The target is a bacterial antibiotic biosynthesis monooxygenase.

Target sequence: MSVMVTITFPMASDEADRIVGENPHLLGAVRPLLEKHGGRFLFRLLGDGEFTDYDEYPSREAYAAFKAEAQPAIDAFEAALGVSSTDEVRDVVRLG

Starting minibinder: NRPPEFVLTFPIELDGEPVTLIIVFDRDDDGRLRAQAFILSPDTVEVYDVVIEDSRGVGPDMSEDDARRLMRRILREIRRQ

Backbone model:
């Protein structure tokens, strides 16, 4: 059963985009690992002083494997942003 | 995957529970508007494919009133299932 992962960053999306644009190795370290484990970005929602990325993985186990392998790259990414993210994992139920 | 054309978000109540309804719009290869509705609960997300037969006035610039009317129509359609 696939899962949706929501990852919330307590910072403005434009600021995160600026830092990533200035430090392309940050995304270059994370994106291949995300793709290796079957993850894909769906969309981003903007909030007041925060943004949330919505990703889908083929299973909870796939997301867990991604996190285990990618943790050093994720840590570097968050250190560069100056924030810690929070995540939530939901089972995807496809109806209709 | 490409970013969607636009997204609408509504805090709503279903069966006495607060949930978040997210409606994601994009276009297919023919340029026709497509939508997916996501109902986020604490442990699950329900996903519905939604058919938009009349997309006139539907877009990122639509009024809040029009967006709520569209949301209510979509919610009625997915609750019929």
């Amino acid at each position: 059963m696939s899962v949706m992962v929501t990852i919330t960053f307590p910072m403005a999306s434009d600021e995160a985009d600026r830092i990533v644009g200035e430090n392309p190795h940050l995304l270059g370290a994370v994106r291949p690992l995300l793709e290796k484990h079957g993850g894909r970005f769906l969309f981003r929602l903007l909030g007041d002083g925060e943004f949330t990325d919505y990703d889908e993985y083929p299973s909870r186990e796939a997301y867990a494997a991604f996190k285990a392998e990618a943790q050093p790259a994720i840590d570097a990414f968050e250190a560069a942003l100056g924030v810690s993210s929070t995540d939530e994992v939901r089972d995807v139920v496809r109806l209709g | 995957n490409r970013p969607p054309e636009f997204v609408l978000t509504f805090p709503i109540e279903l069966d006495g529970e607060p949930v978040t309804l997210i409606i994601v719009f994009d276009r297919d290869d023919d340029g026709r508007l497509r939508a997916q509705a996501f109902i986020l609960s604490p442990d699950t997300v329900e996903v519905y494919d939604v058919v938009i037969e009349d997309s006139r006035g539907v877009g990122p610039d639509m009024s809040e009133d029009d967006a709520r009317r569209l949301m209510r129509r979509i919610l009625r359609e997915i609750r019929r299932q």

All the structures and effects on binding that follow come from a prediction model, with none measured in the laboratory.

## Design 1: F38S

We begin with F38S, whose predicted effect on binding is neutral. Phe38, in the binder's third strand, rests against the target's Met4 and Phe43. Serine only grazes Met4, and the binder's Leu40 loses the target's Tyr54. The contacts don't tell us why this costs so little. The starting design remains the parent.

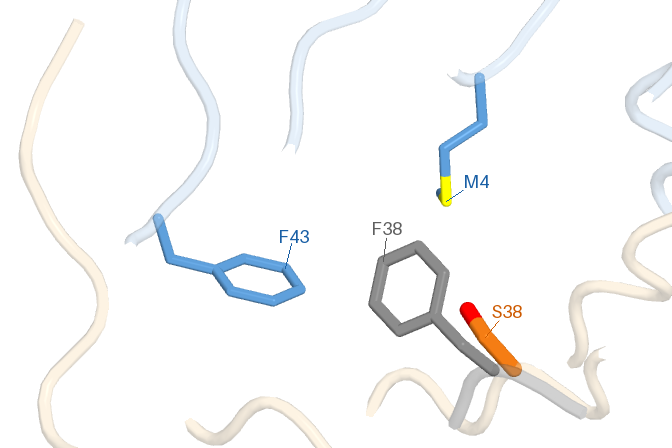
F38S beside the target's Met4 and Phe43, with the old side chain gray, the new one orange and target residues blue. These views use one predicted model apiece and draw its polar contacts as dashes; a bond that most other predictions lack is treated as absent in the text.

## Design 2: V47F

If we apply V47F, predicted binding goes down sharply. Val47, in the binder's fourth strand, makes backbone hydrogen bonds with the target's Val93 and Leu95 and leans on Arg94. With phenylalanine, the complex cannot be placed reliably, so we have no new contacts to interpret. We keep valine.

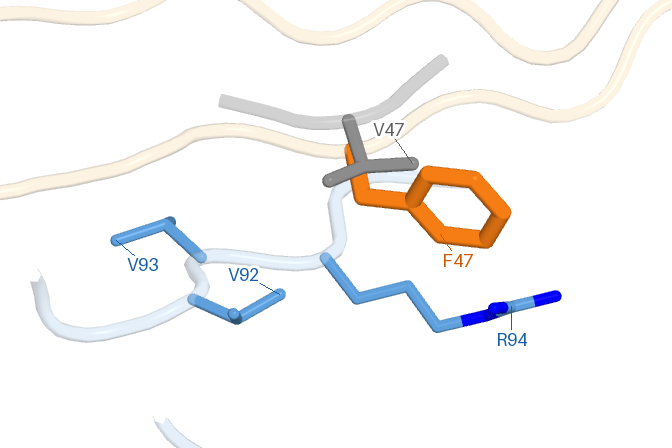
V47F with the target's Val92, Val93 and Arg94.

## Design 3: I22Y, L40F, D43E

With I22Y, L40F and D43E together, the modelled grip loosens. In the binder's second strand, Tyr22 gains a hydrogen bond to the target's Tyr54 but gives up isoleucine's contact with Phe43. Phe40, in the third strand, reaches further than leucine, to the target's Met4 and Thr6. The loop residue Glu43 keeps its backbone bond to the target's Asp91. We cannot single out a culprit, and the parent stands.

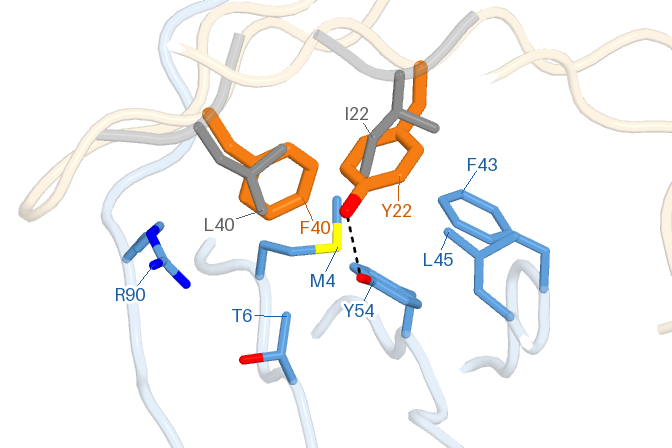
I22Y and L40F among the target's Met4, Thr6, Phe43, Leu45, Tyr54 and Arg90.

## Design 4: S41G

For S41G, the predicted effect on binding is favorable. This binder loop position hydrogen-bonds through its backbone to the target's Arg90 both before and after, so the contacts don't explain the gain. Glycine allows backbone angles that other residues find costly, which may suit this loop. This design becomes the parent.

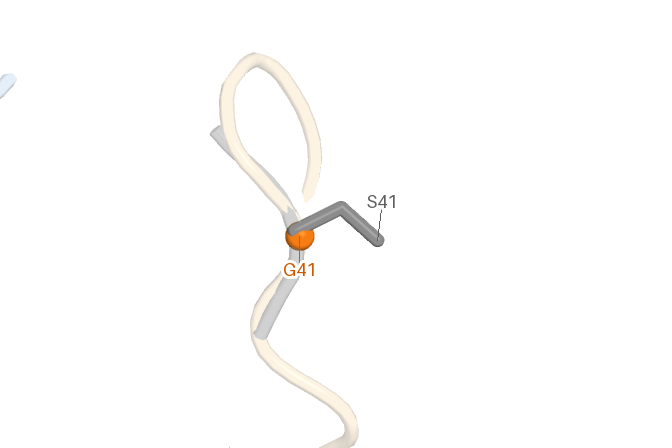
S41G, with no target residue near enough to be drawn.

## Design 5: P4F, I12L, V24L

Apply P4F, I12L and V24L, and binding is predicted to go up. Binder position 4, in the opening loop, and position 24, in the second strand, both still lie against the target's Phe43. Position 12, in the first strand, makes no lasting target contact either way. Larger hydrophobic side chains may cover the Phe43 ring better, but no edit can take the credit alone. All three carry forward.

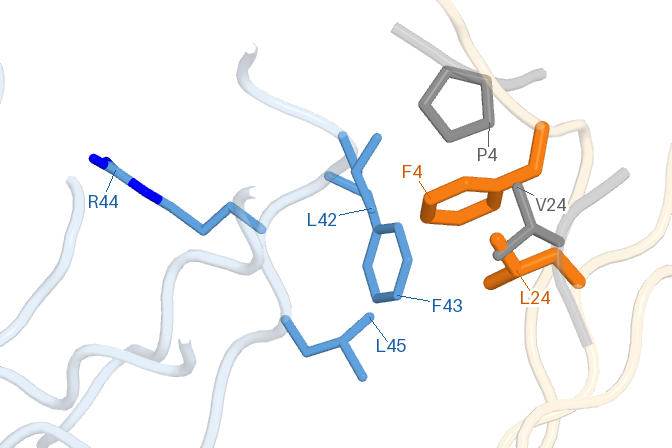
P4F and V24L beside the target's Leu42, Phe43, Arg44 and Leu45.

## Design 6: P3A, L40A, Y48E

The predicted grip of the P3A, L40A and Y48E variant loosens greatly. In the binder's opening loop, Ala3 loses proline's faint contact with the target's Leu42 and Phe43. Ala40 no longer reaches the target's Arg90, and in the fourth strand Glu48 puts a charge against the target's Leu95, where a ring had been. The binder's Val7 and Val45 also lose packing, though Thr9 and Thr44 gain some. Lost hydrophobic surface is a plausible cause. We discard all three edits.

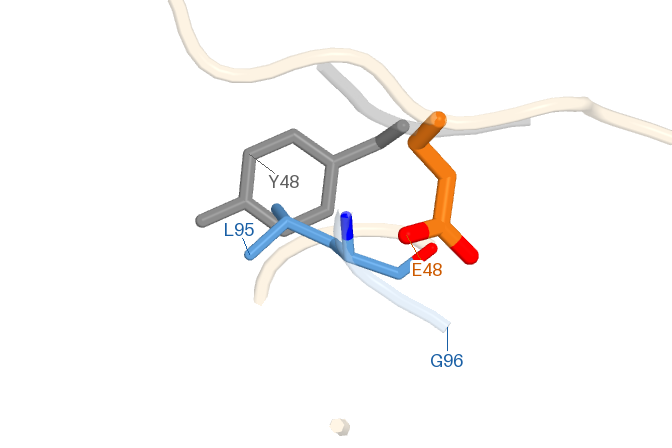
Y48E next to the target's Leu95 and Gly96.

## Design 7: D43E, T44A, E46M

Next come D43E, T44A and E46M, with a strongly unfavorable predicted effect. The binder's Glu43 preserves the backbone bond to the target's Asp91. In the fourth strand, Ala44 loses threonine's light touch on the target's Val93, while Met46 covers Val93 as well as Leu95. These small changes hardly explain the drop, although alanine is a poorer strand former than threonine. The parent is unchanged.

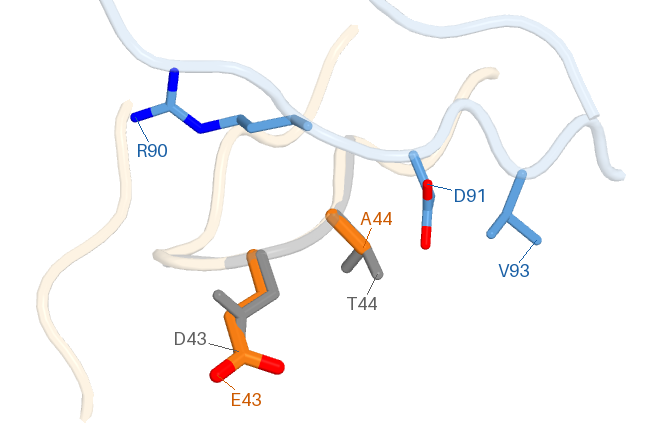
D43E and T44A with the target's Arg90, Asp91 and Val93.

## Design 8: E46V

If E46V is applied, expected binding goes up. Like glutamate, valine at this fourth-strand position sits against the target's Leu95, but it is uncharged and its branched shape favors a strand. That may steady the pairing with the target. Elsewhere, the binder's Phe4 gains the target's Leu45, Tyr48 gains Gly96, and Gln81 gains Leu95. This is our new parent.

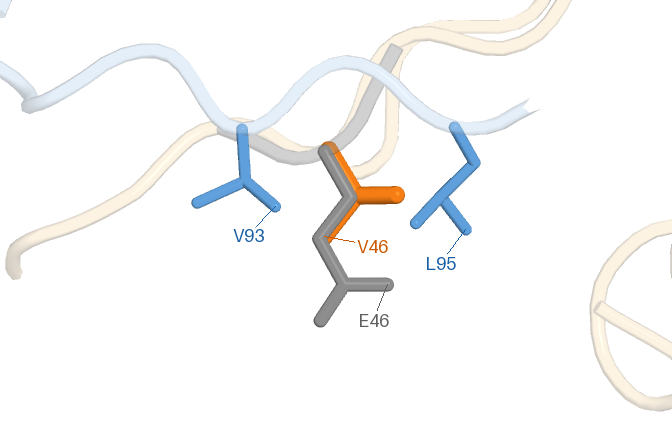
E46V beside the target's Val93 and Leu95.

## Design 9: D43W, V46S, I78V

With D43W, V46S and I78V, the computed grip loosens. The binder's Trp43 keeps the backbone bond to the target's Asp91. Ser46 leaves the target's Leu95 and merely brushes Val93, while Val78, in the binder's helix, loses isoleucine's slight contact with Leu95. The binder's Tyr48 and Gln81 also give up their recent gains. Uncovering Leu95 is a likely contributor, though the edits aren't separated. We stay with the parent.

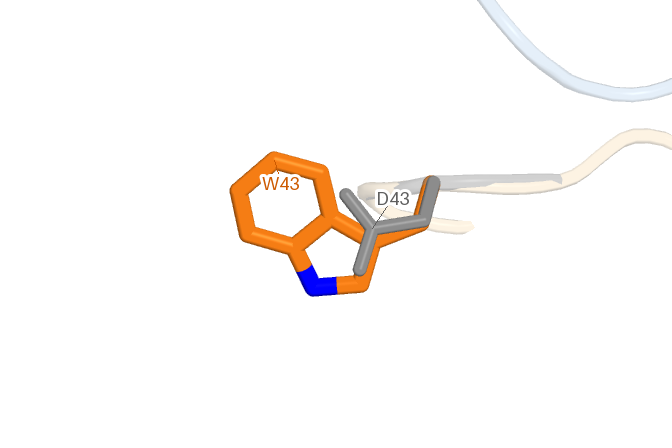
D43W, with no target residue close enough to show.

## Design 10: I22H

The predicted effect of I22H is highly unfavorable. The binder's Ile22 lies on the target's Leu45 and Tyr54. Histidine keeps both, adds Phe43 and hydrogen-bonds to Tyr54, but the binder's Phe4 and Val7 shift off the target's Leu45. As with tyrosine here, a new hydrogen bond accompanies a poorer result, suggesting that a ring with a polar group fits this hydrophobic patch badly. Isoleucine stays.

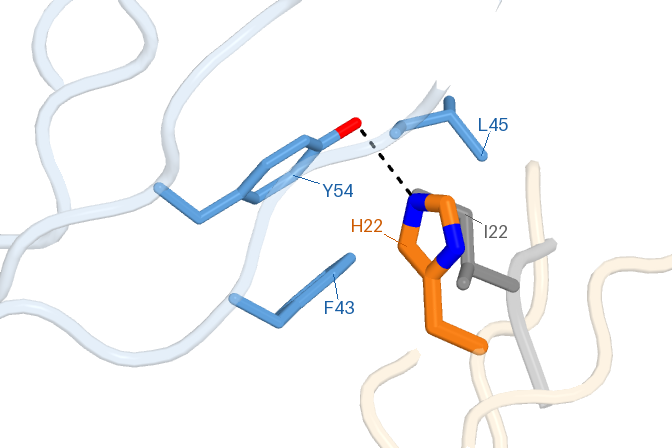
I22H among the target's Phe43, Leu45 and Tyr54.

## Design 11: T44S

Make the edit T44S, and predicted binding stays flat. Threonine, early in the binder's fourth strand, only skims the target's Arg90 and Asp91, whereas serine settles against Asp91. Threonine's extra methyl group seems to matter little. The parent is retained.

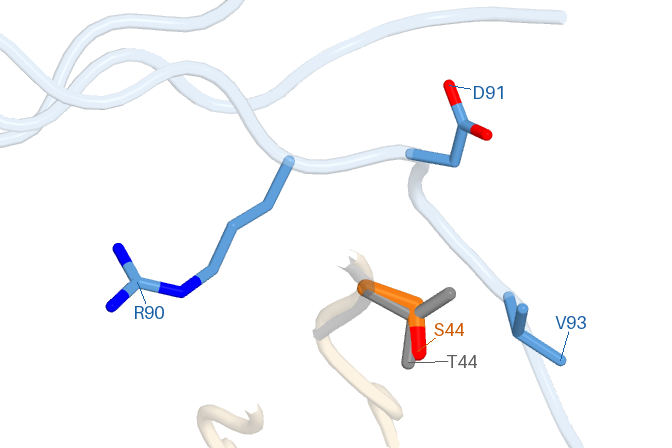
T44S near the target's Arg90, Asp91 and Val93.

## Design 12: F38M

The modelled grip of the F38M variant loosens markedly. Methionine holds on to the target's Met4 but loses Phe43. Packing shifts across the binder: Phe4, Tyr48 and Gln81 lose contacts, while Thr9, Ile22 and Val47 gain some. Serine also lost the target's Phe43 and was tolerated in an earlier parent, so that loss alone is an insufficient explanation. The wider rearrangement may matter more. We keep Phe38.

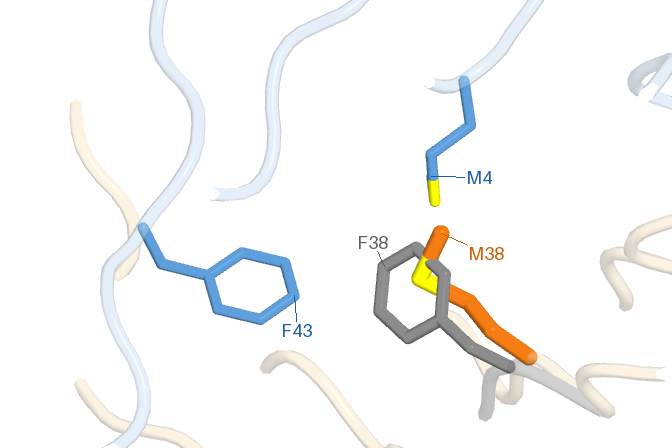
F38M against the target's Met4 and Phe43.

## Design 13: V47W

For V47W, the predicted effect is neutral. Tryptophan preserves the binder's backbone bonds to the target's Val93 and Leu95, and adds packing on Leu42, Val92 and Arg94 without a clear benefit. Since this larger ring is accommodated, size alone is unlikely to explain the result with phenylalanine, although the parent has changed since then. Val47 remains.

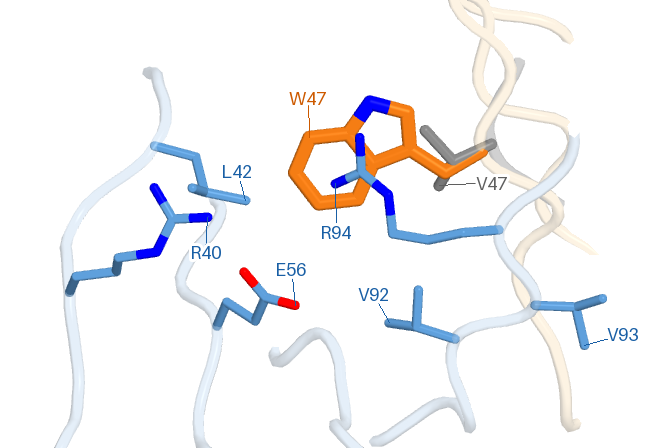
V47W with the target's Arg40, Leu42, Glu56, Val92, Val93 and Arg94.

## Design 14: F4V

If we apply F4V, binding is expected to stay level. The binder's loop loses phenylalanine's contacts with the target's Phe43 and Leu45, and valine finds no stable partner. Meanwhile the binder's Ile22 picks up Phe43, perhaps compensating. The ring at position 4 looks dispensable, but the parent stays.

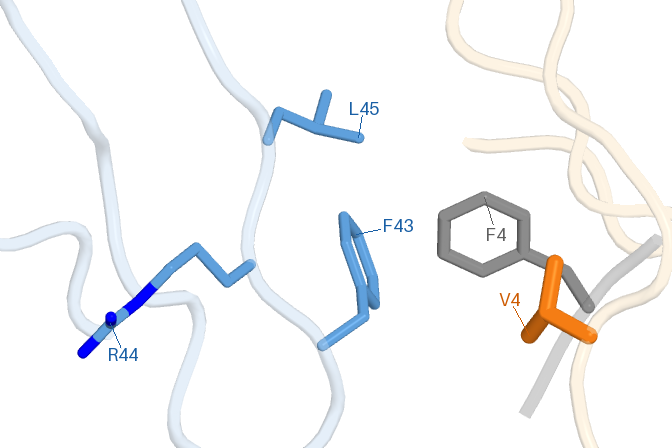
F4V near the target's Phe43, Arg44 and Leu45.

## Design 15: F4P, E13D, F38Y

With F4P, E13D and F38Y, the predicted grip neither tightens nor loosens. The binder's Pro4 lets go of the target's Phe43 and Leu45, and position 13, in the first strand, has no persistent target contact before or after. Tyr38 lies on the target's Met4 and Phe43 as phenylalanine did, so the extra hydroxyl appears tolerated in this combination. None of these edits carries forward.

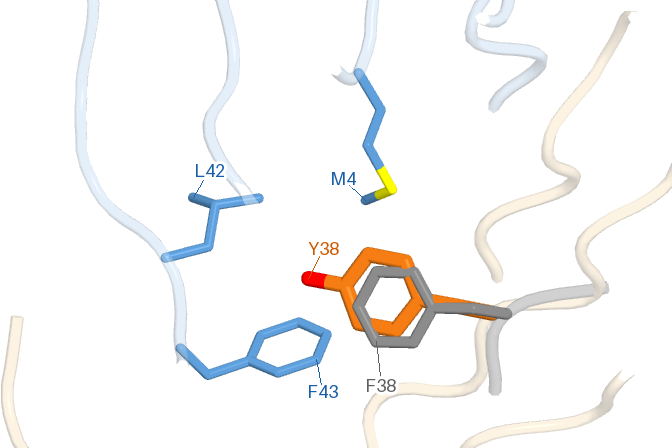
F38Y beside the target's Met4, Leu42 and Phe43.

## Design 16: V45Y

For V45Y, the computed effect on binding is very unfavorable. The binder's Val45 does double duty in the fourth strand: its backbone bonds to the target's Asp91 and Val93, and its side chain nestles among Met4, Arg90 and Val92. Tyrosine yields no trustworthy arrangement of the complex. We can only infer that the space is too tight for it, and we keep valine.

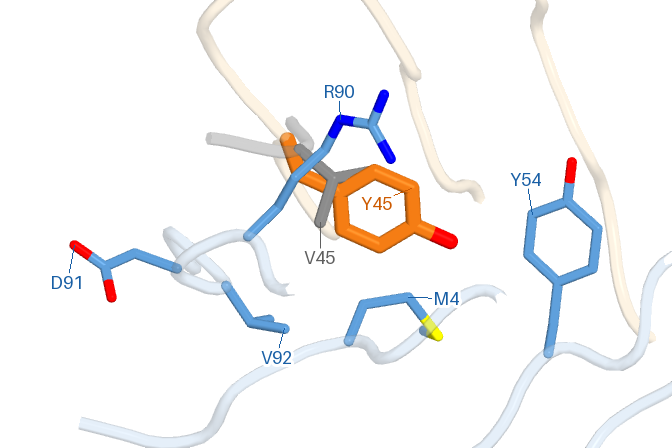
V45Y with the target's Met4, Tyr54, Arg90, Asp91 and Val92.

## Design 17: N1S

Apply N1S, and modelled binding stays flat. Neither asparagine nor serine at the binder's first position keeps in contact with the target, so a neutral exchange of small polar residues is unsurprising. The parent stands.

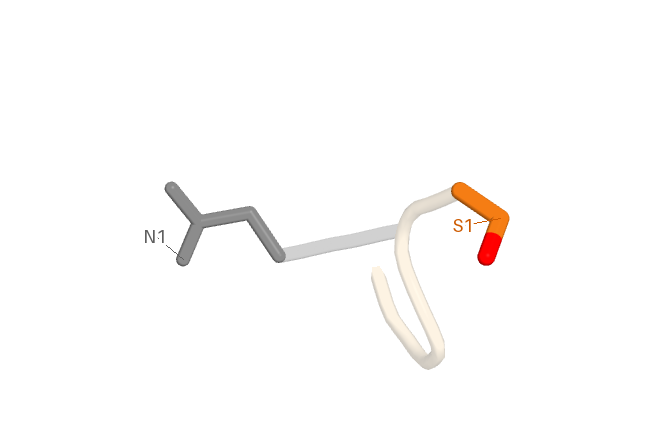
N1S, with the old binder laid onto the new pose and no target residue near enough to draw.

## Design 18: F4Y, L40D, V45T

The predicted grip of the F4Y, L40D and V45T variant loosens severely. The binder's Tyr4 trades the target's Leu45 for Leu42, and Asp40 stays on Arg90 while adding a hydrogen bond to Tyr54. Thr45 keeps its backbone bonds and the target's Met4, but loses Arg90 and Val92. Other contacts around the target's Phe43 reshuffle. Putting polar groups into hydrophobic packing probably hurts, though we cannot divide the blame. We drop these edits.

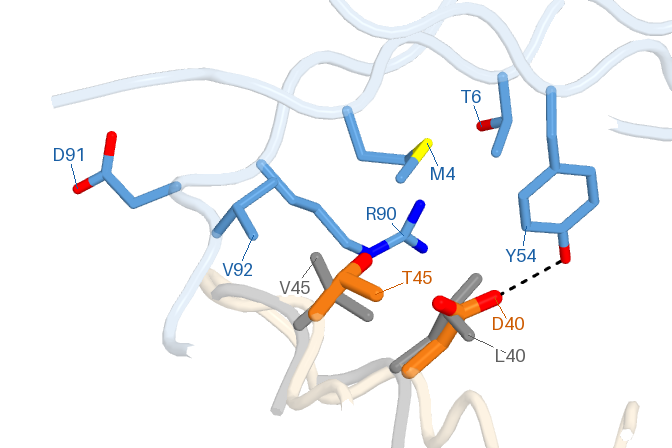
V45T and L40D among the target's Met4, Thr6, Tyr54, Arg90, Asp91 and Val92.

## Design 19: T44H

The predicted effect of T44H is neutral. Where the binder's threonine only grazed the target's Arg90 and Asp91, histidine rests on Asp91 and Val93. As with serine, closer contact here brings no evident benefit, so we keep the parent.

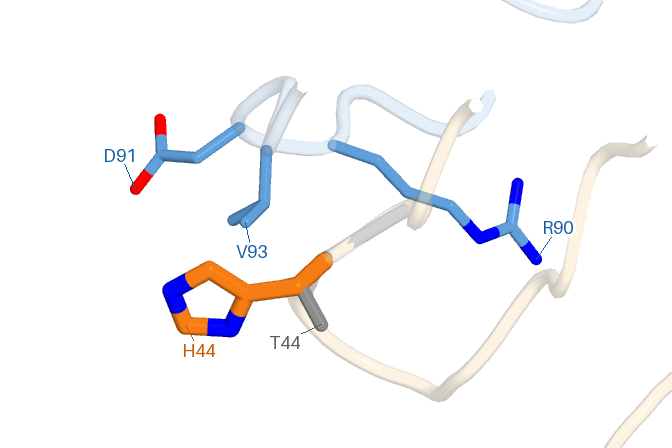
T44H beside the target's Arg90, Asp91 and Val93.

## The overall picture

The best design is design 8, which carries P4F, I12L, V24L, S41G and E46V. It is predicted to bind far better than the starting design, with a confidently modelled interface.

Final sequence: NRPFEFVLTFPLELDGEPVTLIILFDRDDDGRLRAQAFILGPDTVVVYDVVIEDSRGVGPDMSEDDARRLMRRILREIRRQ

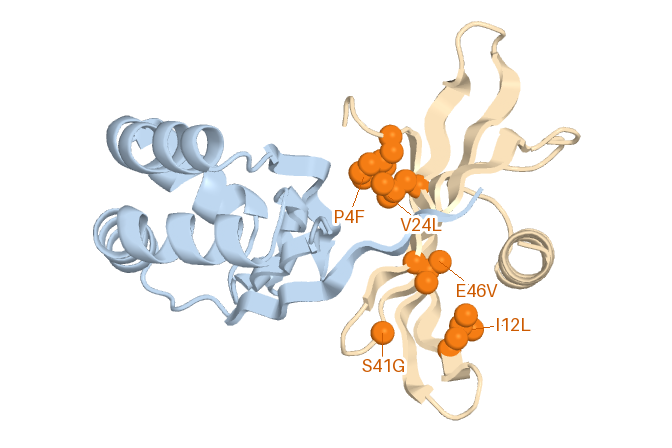
The whole final complex, with the target pale blue, the binder pale orange and the side chains that differ from the start as orange spheres.

So what does this target want? The predictions favor strand pairing, with the backbone of binder positions 43, 45 and 47 bonded to the target's Asp91, Val93 and Leu95. Along that strand, they favor a compact, hydrophobic valine at 45 and another at 46, against the target's Leu95. Tyr48 covers the same leucine, though it was never changed alone. Glycine is preferred to serine at 41, in the preceding loop.

Beside the strand, the predictions favor hydrophobic cover for the target's Met4, Phe43, Leu45 and Tyr54, supplied by the binder's Val7, Ile22, Leu24 and Phe38. Leu40 rests on the target's Arg90, and every design replacing it fared worse, always with other edits present. Binder positions 1, 4 and 44 appear more forgiving.

The edits to avoid, on these predictions, are tyrosine at 45, histidine at 22, methionine at 38 and phenylalanine at 47, although serine at 38 and tryptophan at 47 are tolerated. Combinations that replace hydrophobic packing with polar groups are also disfavored, even when they gain a hydrogen bond to the target's Tyr54.